Side-chain requirements of a nanobody designed against a Streptomyces DUF3558 protein

The target was a DUF3558 domain-containing protein from Streptomyces: MATGCTSTSEPTGSSSSSSPGQQVKAVPIKTEGLTKGSVCKITLSEAQQKTLGVWKAEPMDGKGETSCYFSMTPDTANAAGYVVSLFENEEALLGTADATGASSTKAVPVSVKTRTAARQVMFGKTWKSSLVVDIGAGRFLYVERYSPMHVVTEQDLNSQALKVAEQVLANLEGKGNQGT

The starting binder was a 126-residue nanobody: QVQLVESGGGLVQAGGSLRLSCAASGLTSSRAAFAWFRRAPGKEREFVAAILWFPGIVYYADSVKGRFTISRDHAKNTVSLQMNSLRPEDTAVYYCAANADWYLRDVDNEKDYRYWGQGTRVTVSA

Here is the predicted structure of the unmutated complex.
Amino acid sequence: MATGCTSTSEPTGSSSSSSPGQQVKAVPIKTEGLTKGSVCKITLSEAQQKTLGVWKAEPMDGKGETSCYFSMTPDTANAAGYVVSLFENEEALLGTADATGASSTKAVPVSVKTRTAARQVMFGKTWKSSLVVDIGAGRFLYVERYSPMHVVTEQDLNSQALKVAEQVLANLEGKGNQGT
Amino acid sequence: QVQLVESGGGLVQAGGSLRLSCAASGLTSSRAAFAWFRRAPGKEREFVAAILWFPGIVYYADSVKGRFTISRDHAKNTVSLQMNSLRPEDTAVYYCAANADWYLRDVDNEKDYRYWGQGTRVTVSA
Repeated sequence: MATGCTSTSEPTGSSSSSSPGQQVKAVPIKTEGLTKGSVCKITLSEAQQKTLGVWKAEPMDGKGETSCYFSMTPDTANAAGYVVSLFENEEALLGTADATGASSTKAVPVSVKTRTAARQVMFGKTWKSSLVVDIGAGRFLYVERYSPMHVVTEQDLNSQALKVAEQVLANLEGKGNQGT
Repeated sequence: QVQLVESGGGLVQAGGSLRLSCAASGLTSSRAAFAWFRRAPGKEREFVAAILWFPGIVYYADSVKGRFTISRDHAKNTVSLQMNSLRPEDTAVYYCAANADWYLRDVDNEKDYRYWGQGTRVTVSA
């Protein structure tokens, strides 16, 4: 019988004050079951699409990419809307080598629902605000709000892209997209 | 190997119409964007119109909006530019251009387009 618990003592140290800015890493989003046939419905519900003014949702597949284009108008000449894309890996996200260099140098680090992300804004013939969100397991969510020039403010463009990204993430996280 | 071949250029009187066509081969990306640019004598090349191969969103320079229509045909793998109400200032060599990956790039910046045709000449006489 060892009952030698004879410690006296009393330490007074708090644990180190460098205890931490903990990095809470969000759970990887499972993207199995996201296909051309399901991506538009799973990323934004029909009710969410109506609230955003979406007139038509069109799915697309690419190499390592599954996407939905959410158009707000029937007029393709003055198009406005959102793009939501799921990329299997960084190579798919960046496209060909010739297509990739400019975007990474203009991106601004941000967070979306605790996830690491980057924002890029472009004011060309089309005004665009995009977010690339790290959704774990080497995969990425891309959300873009696009508009004809001078129709919305930069602030609105940015906040609308963020709102959609948050909605899409909540849909993917809350529904456990494997169960579709 | 990507190739773009323009056709349909020619001589037309002001107020007339022409249809340009761009046949694409070797470009397999559903994220492709196609554009028409033009170079008038003594001028820099300028943007005319663009279309996203999917889902068909279109863009126009202000100088041609309402007169020109860009379209695509998935079955023929072609992009077309219908040019109506032509004016002498529309006289130029017209180039088809493409990029295989579009959404982080601007549609009207010629430096964002990797692939180019040889051009087709359009002359609009008074």

The site lay across the target's β-strands, where Glu65 accompanied the aromatic residues Tyr69, Phe87, Tyr142 and Tyr146, and extended to loops around Thr76, Asp98 and Lys125. Residues are numbered sequentially along each chain, not by an antibody scheme. Binding was never measured; all structures and outcomes were computational predictions. Each mutant was compared with the baseline, the best design up to that point.

1. Trp102Asp + Tyr103Met + Leu104Tyr altered CDR3, where Tyr103 had hydrogen-bonded to target Glu65 and rested against Tyr142, while its two neighbours made only glancing contacts. The combination strengthened the predicted interaction and became the baseline. Asp102 found no steady partner, Met103 stayed against target Tyr142, and Tyr104 brushed Gln120 and nearby strand residues. No single change could be credited from this mutant alone.

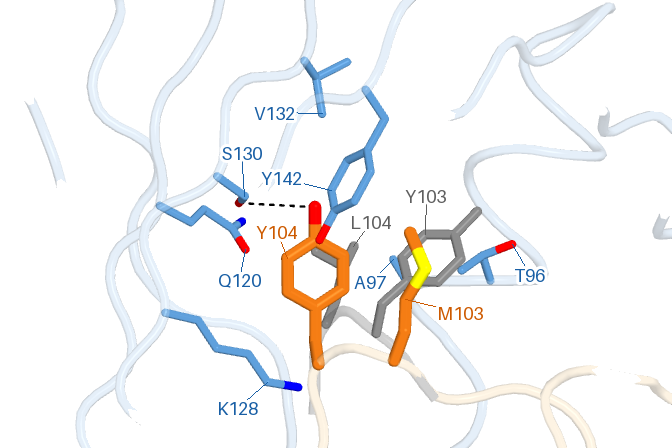
Tyr103Met and Leu104Tyr near target Gln120 and Tyr142, with old side chains gray, new ones orange and target residues blue. The close-ups each come from a single predicted structure, whose polar contacts are dashed; the description keeps to bonds found in a majority of the models.

2. Arg31Ile replaced a CDR1 residue that formed a salt bridge with target Glu65 and a hydrogen bond with Ser85. Against the baseline, predicted binding was far weaker. The mutant could not be placed confidently on the target, plausibly because isoleucine can supply neither polar interaction.

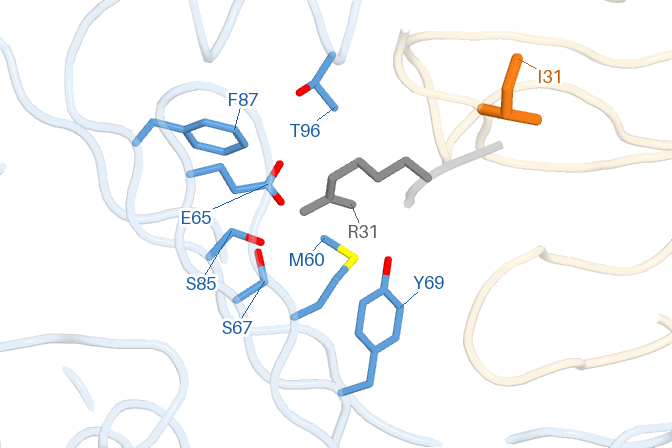
Arg31Ile, laid onto the baseline pose, near target Glu65 and Ser85.

3. Asp101Asn neutralized a CDR3 residue that grazed target Gly95. With this change the nanobody emerged as a stronger predicted binder and became the baseline. Asn101 lightly touched target Leu93, Leu94 and Gly95, and contacts gained elsewhere included binder Phe47 with target Lys125 and binder Asp106 with target Met122. An amide may be easier than a carboxylate to accommodate beside this nonpolar stretch.

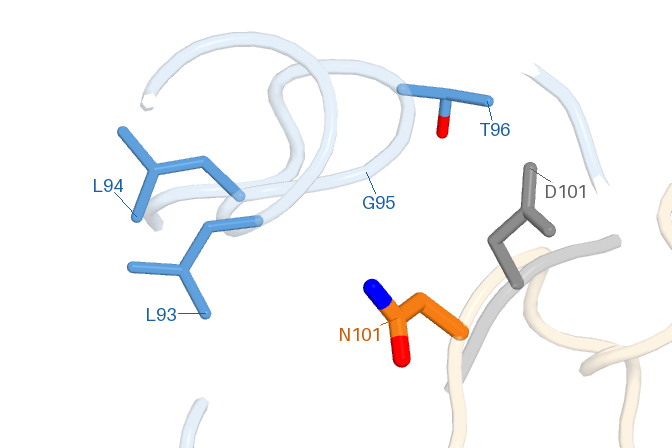
Asp101Asn beside target Leu93, Leu94 and Gly95.

4. Tyr104Leu restored the starting residue at a CDR3 position that now lay against target Gln120 and Tyr142. The prediction was for weakened binding relative to the baseline. Leucine retained only the Gln120 contact, suggesting that the larger ring was better able to span both residues.

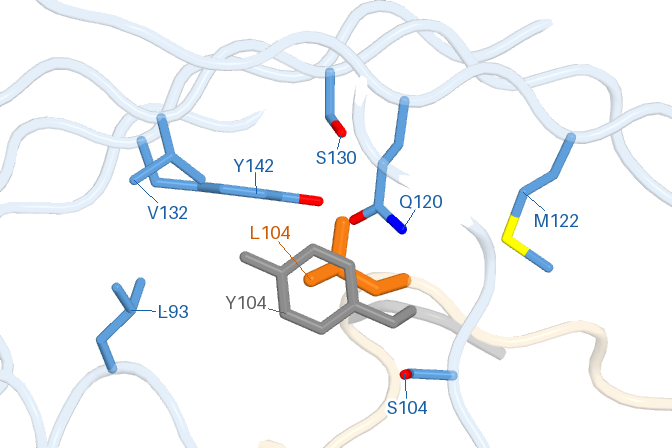
Tyr104Leu near target Gln120, Met122 and Tyr142.

5. Met103Phe changed a CDR3 side chain nestled among target Phe87, Leu93 and Tyr142. Given this change, the nanobody was expected to bind worse. Phenylalanine kept the latter two contacts but lost Phe87, perhaps because a rigid ring followed this hydrophobic surface less well than flexible methionine.

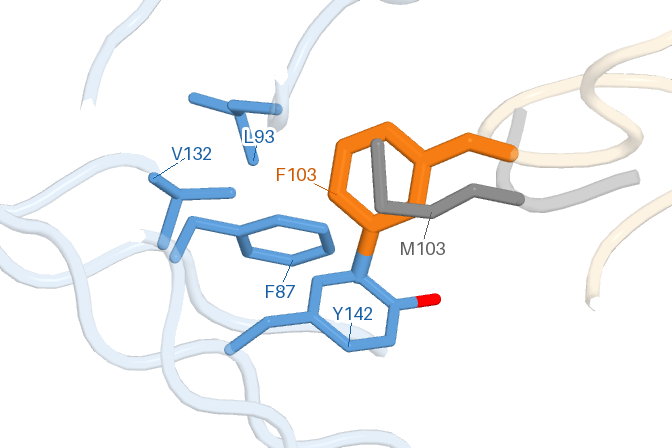
Met103Phe among target Phe87, Leu93 and Tyr142.

6. Val58Ala shortened a CDR2 residue that leaned on target Thr76 and Ala77 and shared a backbone hydrogen bond with Thr76. The change weakened the modelled interaction. Alanine merely skimmed Thr76, so valine's branched side chain probably helped seat CDR2 against this loop.

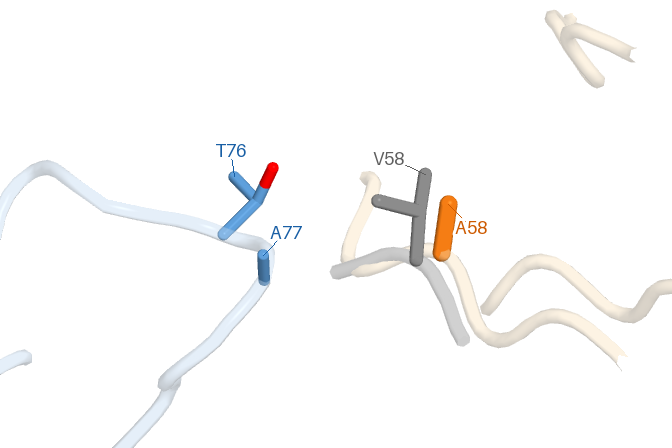
Val58Ala beside target Thr76 and Ala77.

7. Asp102Tyr enlarged a CDR3 residue whose backbone hydrogen-bonded to target Lys128. Mutant and baseline were equivalent in predicted binding, and Asp102 was retained. Tyrosine hydrogen-bonded to target Tyr69 instead, while binder Phe54 lost contact with target Pro59; gains and losses may have cancelled.

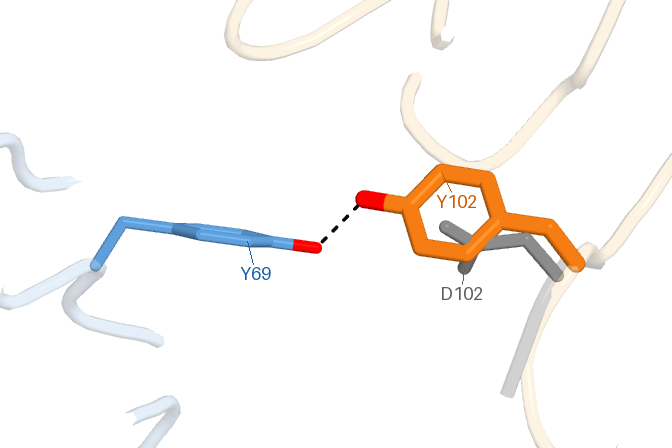
Asp102Tyr beside target Tyr69.

8. Met103Tyr returned the starting residue to the position contacting target Phe87, Leu93 and Tyr142. The swap left a weaker predicted binder. Tyrosine only brushed target Lys128, Tyr142 and Glu144, and contacts shifted in both CDR1 and CDR3. As with phenylalanine, a ring apparently fitted this patch less well than methionine.

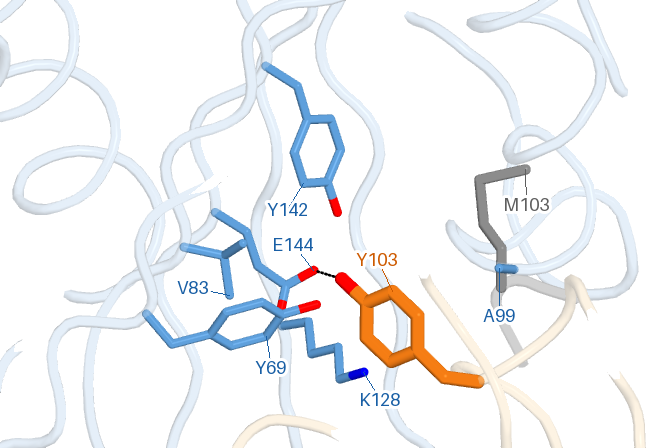
Met103Tyr near target Lys128, Tyr142 and Glu144, with the baseline laid onto the mutant's pose.

9. Phe54Tyr added a hydroxyl to a CDR2 ring lying across target Glu58, Pro59, Met60 and Tyr69. Computed binding was weakened relative to the baseline. Tyrosine kept all but the Pro59 contact, and its hydroxyl may have been partly shielded from water without gaining a hydrogen bond to the target.

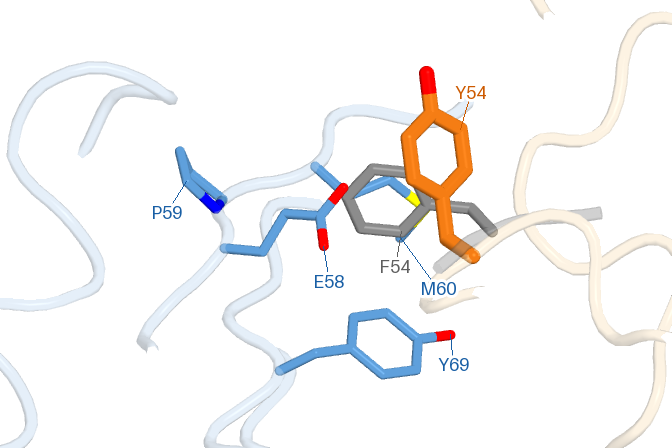
Phe54Tyr against target Glu58, Pro59, Met60 and Tyr69.

10. Asp112Arg reversed the charge of a CDR3 residue that touched target Ala102 and hydrogen-bonded to Ser103. With arginine, the nanobody was predicted to bind worse. Both contacts became marginal, and binder Tyr104 and Asp106 also lost contacts. A short hydrogen-bond acceptor probably suited this loop better than a long cation.

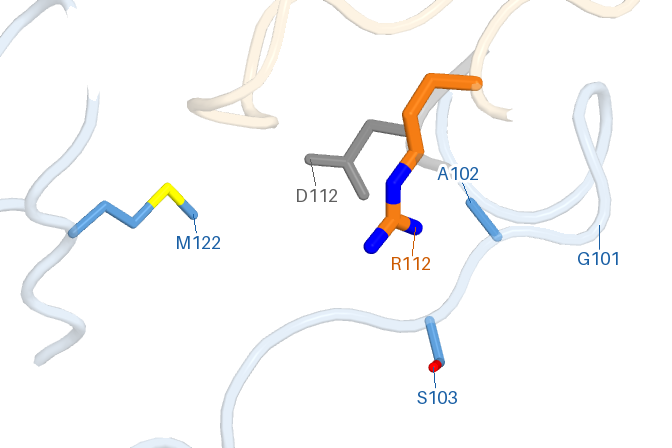
Asp112Arg near target Ala102 and Ser103.

11. Pro55Asn replaced a CDR2 proline resting on target Tyr69. The change strengthened the predicted interaction and was carried into the baseline. Asn55 only grazed target Glu58, Tyr69 and Thr76, so its own contacts did not explain the gain. Removing proline may have let the binder settle differently: despite some losses elsewhere, binder Tyr59 reached target Lys125 and binder Arg114 formed a salt bridge with target Asp98.

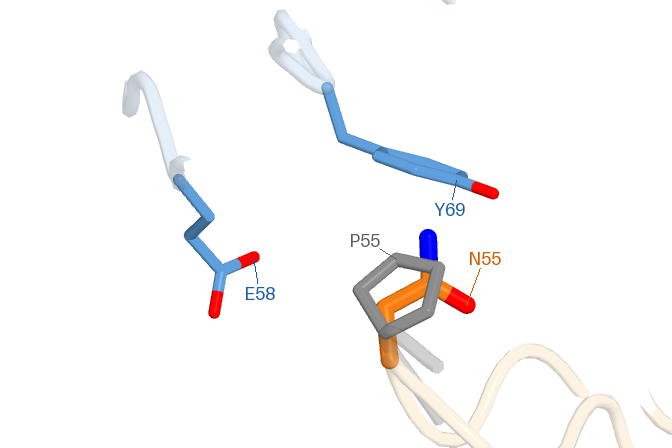
Pro55Asn near target Glu58 and Tyr69.

12. Ile57His altered a CDR2 residue set against target Ala79 and Tyr146. Compared with the baseline, modelled binding was far weaker. Histidine kept both contacts and added Thr76, but binder Tyr59 and Val107 lost packing against target Thr126 and Lys125, respectively. A polar ring may suit this spot poorly, although the contacts hardly explained so large a loss.

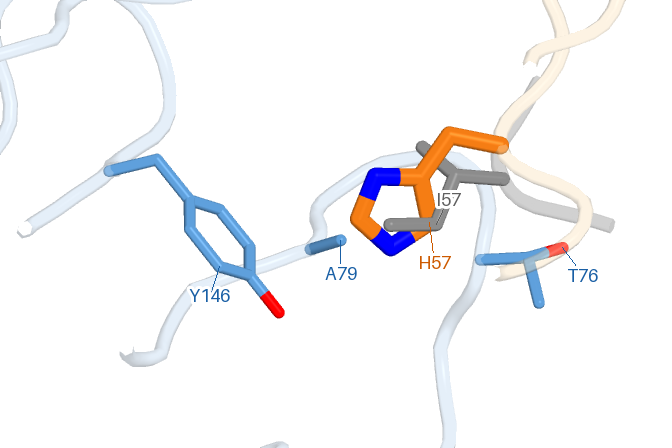
Ile57His near target Thr76, Ala79 and Tyr146.

13. Met103Phe was repeated on the Asn55 baseline, where methionine contacted target Phe87 and Tyr142. The mutant was again expected to bind worse. It again lost Phe87, supporting the inference that methionine's shape mattered beyond its hydrophobicity.

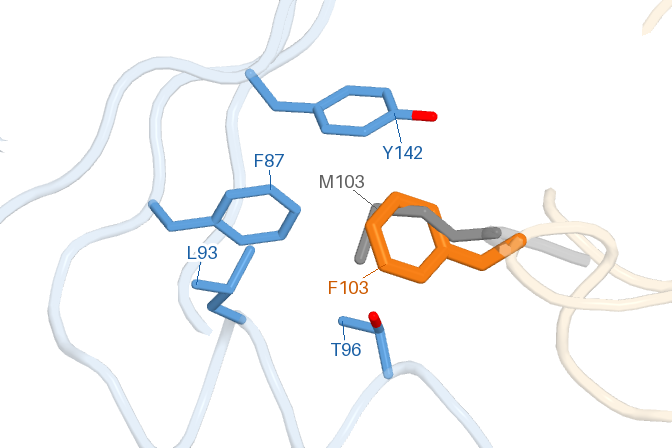
Met103Phe near target Phe87, Leu93, Thr96 and Tyr142.

14. Arg31His replaced the CDR1 partner of target Glu65 and Ser85. The prediction was for greatly weakened binding. Histidine hydrogen-bonded to target Glu65 and Tyr69 but formed no salt bridge, and the bridge from binder Arg114 to target Asp98 also disappeared. Together with Arg31Ile, this suggested a need for arginine's reach and charge.

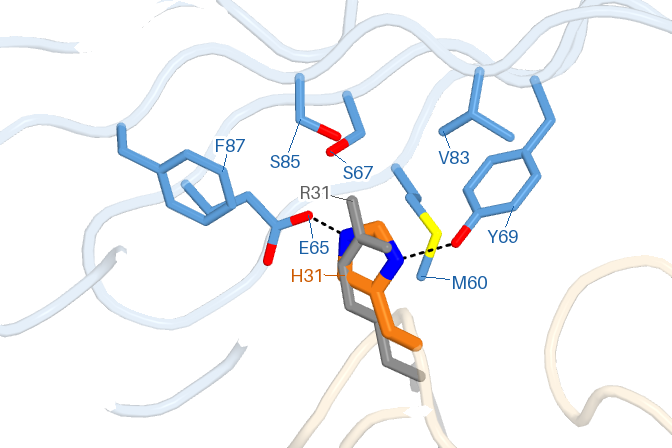
Arg31His near target Glu65, Tyr69 and Ser85.

15. Tyr104Ile + Asp112Asn + Arg114Asn changed CDR3 residues that engaged, respectively, target Gln120 and Tyr142, Ala102 and Ser103, and Asp98. Given all three changes, the nanobody was predicted to bind far worse. Ile104 made only a backbone hydrogen bond to target Lys128, Asn112 lost the bonds to target Ser103, and Asn114 had no stable contact. Any of these losses could have contributed.

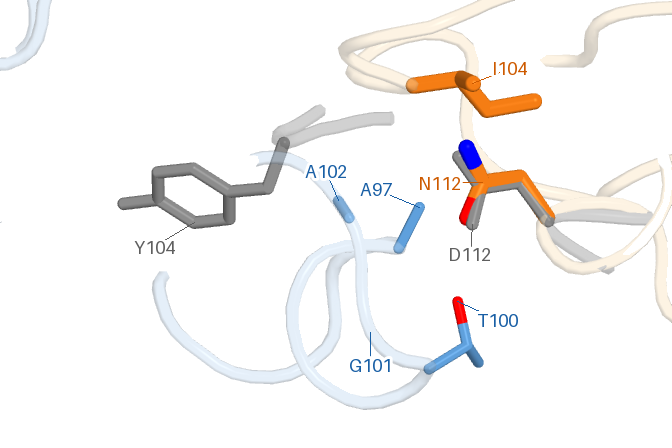
Tyr104Ile and Asp112Asn near target Thr100, Gly101 and Ala102, with the baseline laid onto the mutant's pose.

16. Gly56Arg + Asn101Leu + Arg114Lys spanned CDR2 and CDR3. Gly56 had brushed target Thr76, Asn101 had grazed target Leu94 and Gly95, and Arg114 had formed a salt bridge with target Asp98. The combination weakened the predicted interaction. The light contacts persisted, while Lys114 touched Asp98 without a salt bridge, a plausible cause that this mutant could not isolate.

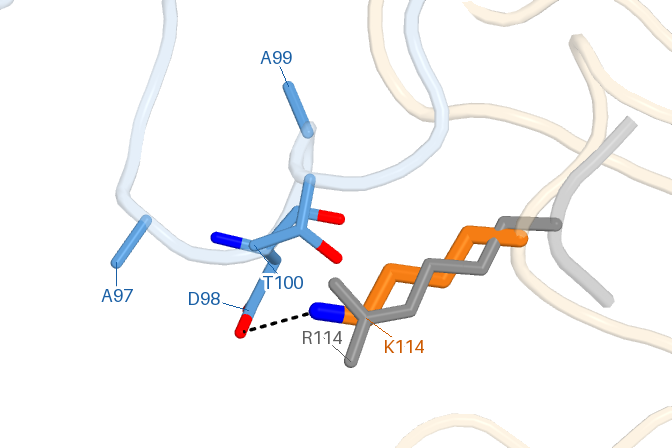
Arg114Lys beside target Asp98 and its neighbours.

17. Val58Ala was repeated on the Asn55 baseline, where valine contacted target Ala77 and bonded to the Thr76 backbone. Against this baseline, predicted binding was far weaker. The backbone bond survived, but the Ala77 contact and some CDR3 contacts did not, again implying that the valine side chain steadied the interface.

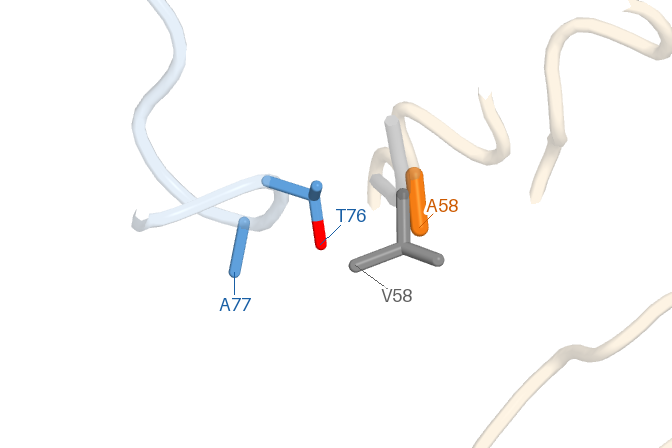
Val58Ala next to target Thr76 and Ala77.

The best design was mutant 11, carrying Pro55Asn + Asp101Asn + Trp102Asp + Tyr103Met + Leu104Tyr: QVQLVESGGGLVQAGGSLRLSCAASGLTSSRAAFAWFRRAPGKEREFVAAILWFNGIVYYADSVKGRFTISRDHAKNTVSLQMNSLRPEDTAVYYCAANANDMYRDVDNEKDYRYWGQGTRVTVSA

Its predicted binding was far better than that of the starting design, although its interface was modelled with only moderate confidence.

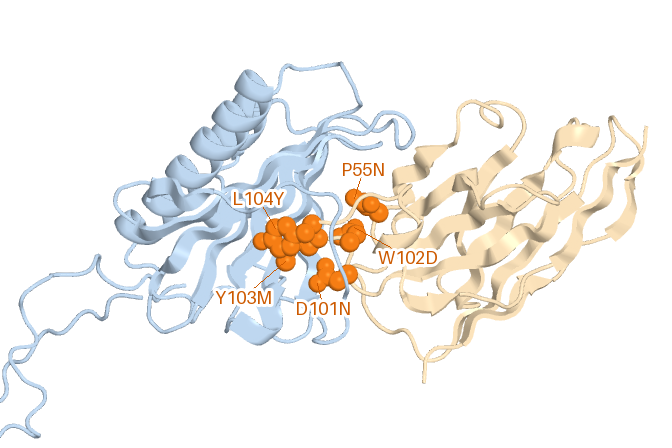
The final complex, with the target pale blue, the binder pale orange and side chains that differ from the start as orange spheres.

Overall, the predictions favored a binder with hydrophobic contacts on the target's strands, supported by specific polar anchors. In CDR1 they favored long, cationic Arg31 opposite target Glu65. In CDR2 they favored nonpolar Phe54 over target Met60 and Tyr69, Ile57 against target Ala79 and Tyr146, and Val58 at target Thr76 and Ala77, with asparagine preferred to proline at binder position 55. In CDR3 they favored neutral Asn101, flexible Met103 against target Phe87 and Tyr142, aromatic Tyr104 spanning target Gln120 and Tyr142, and short, acidic Asp112 at target Ser103. Binder Arg114 opposite target Asp98 appeared useful but was never changed alone, while binder position 102 accepted aspartate or tyrosine. The predictions argued most strongly against replacing the binder's Arg31, putting histidine at 57, trimming Val58 or stripping several CDR3 contacts at once, and they consistently disfavored an aromatic ring at 103.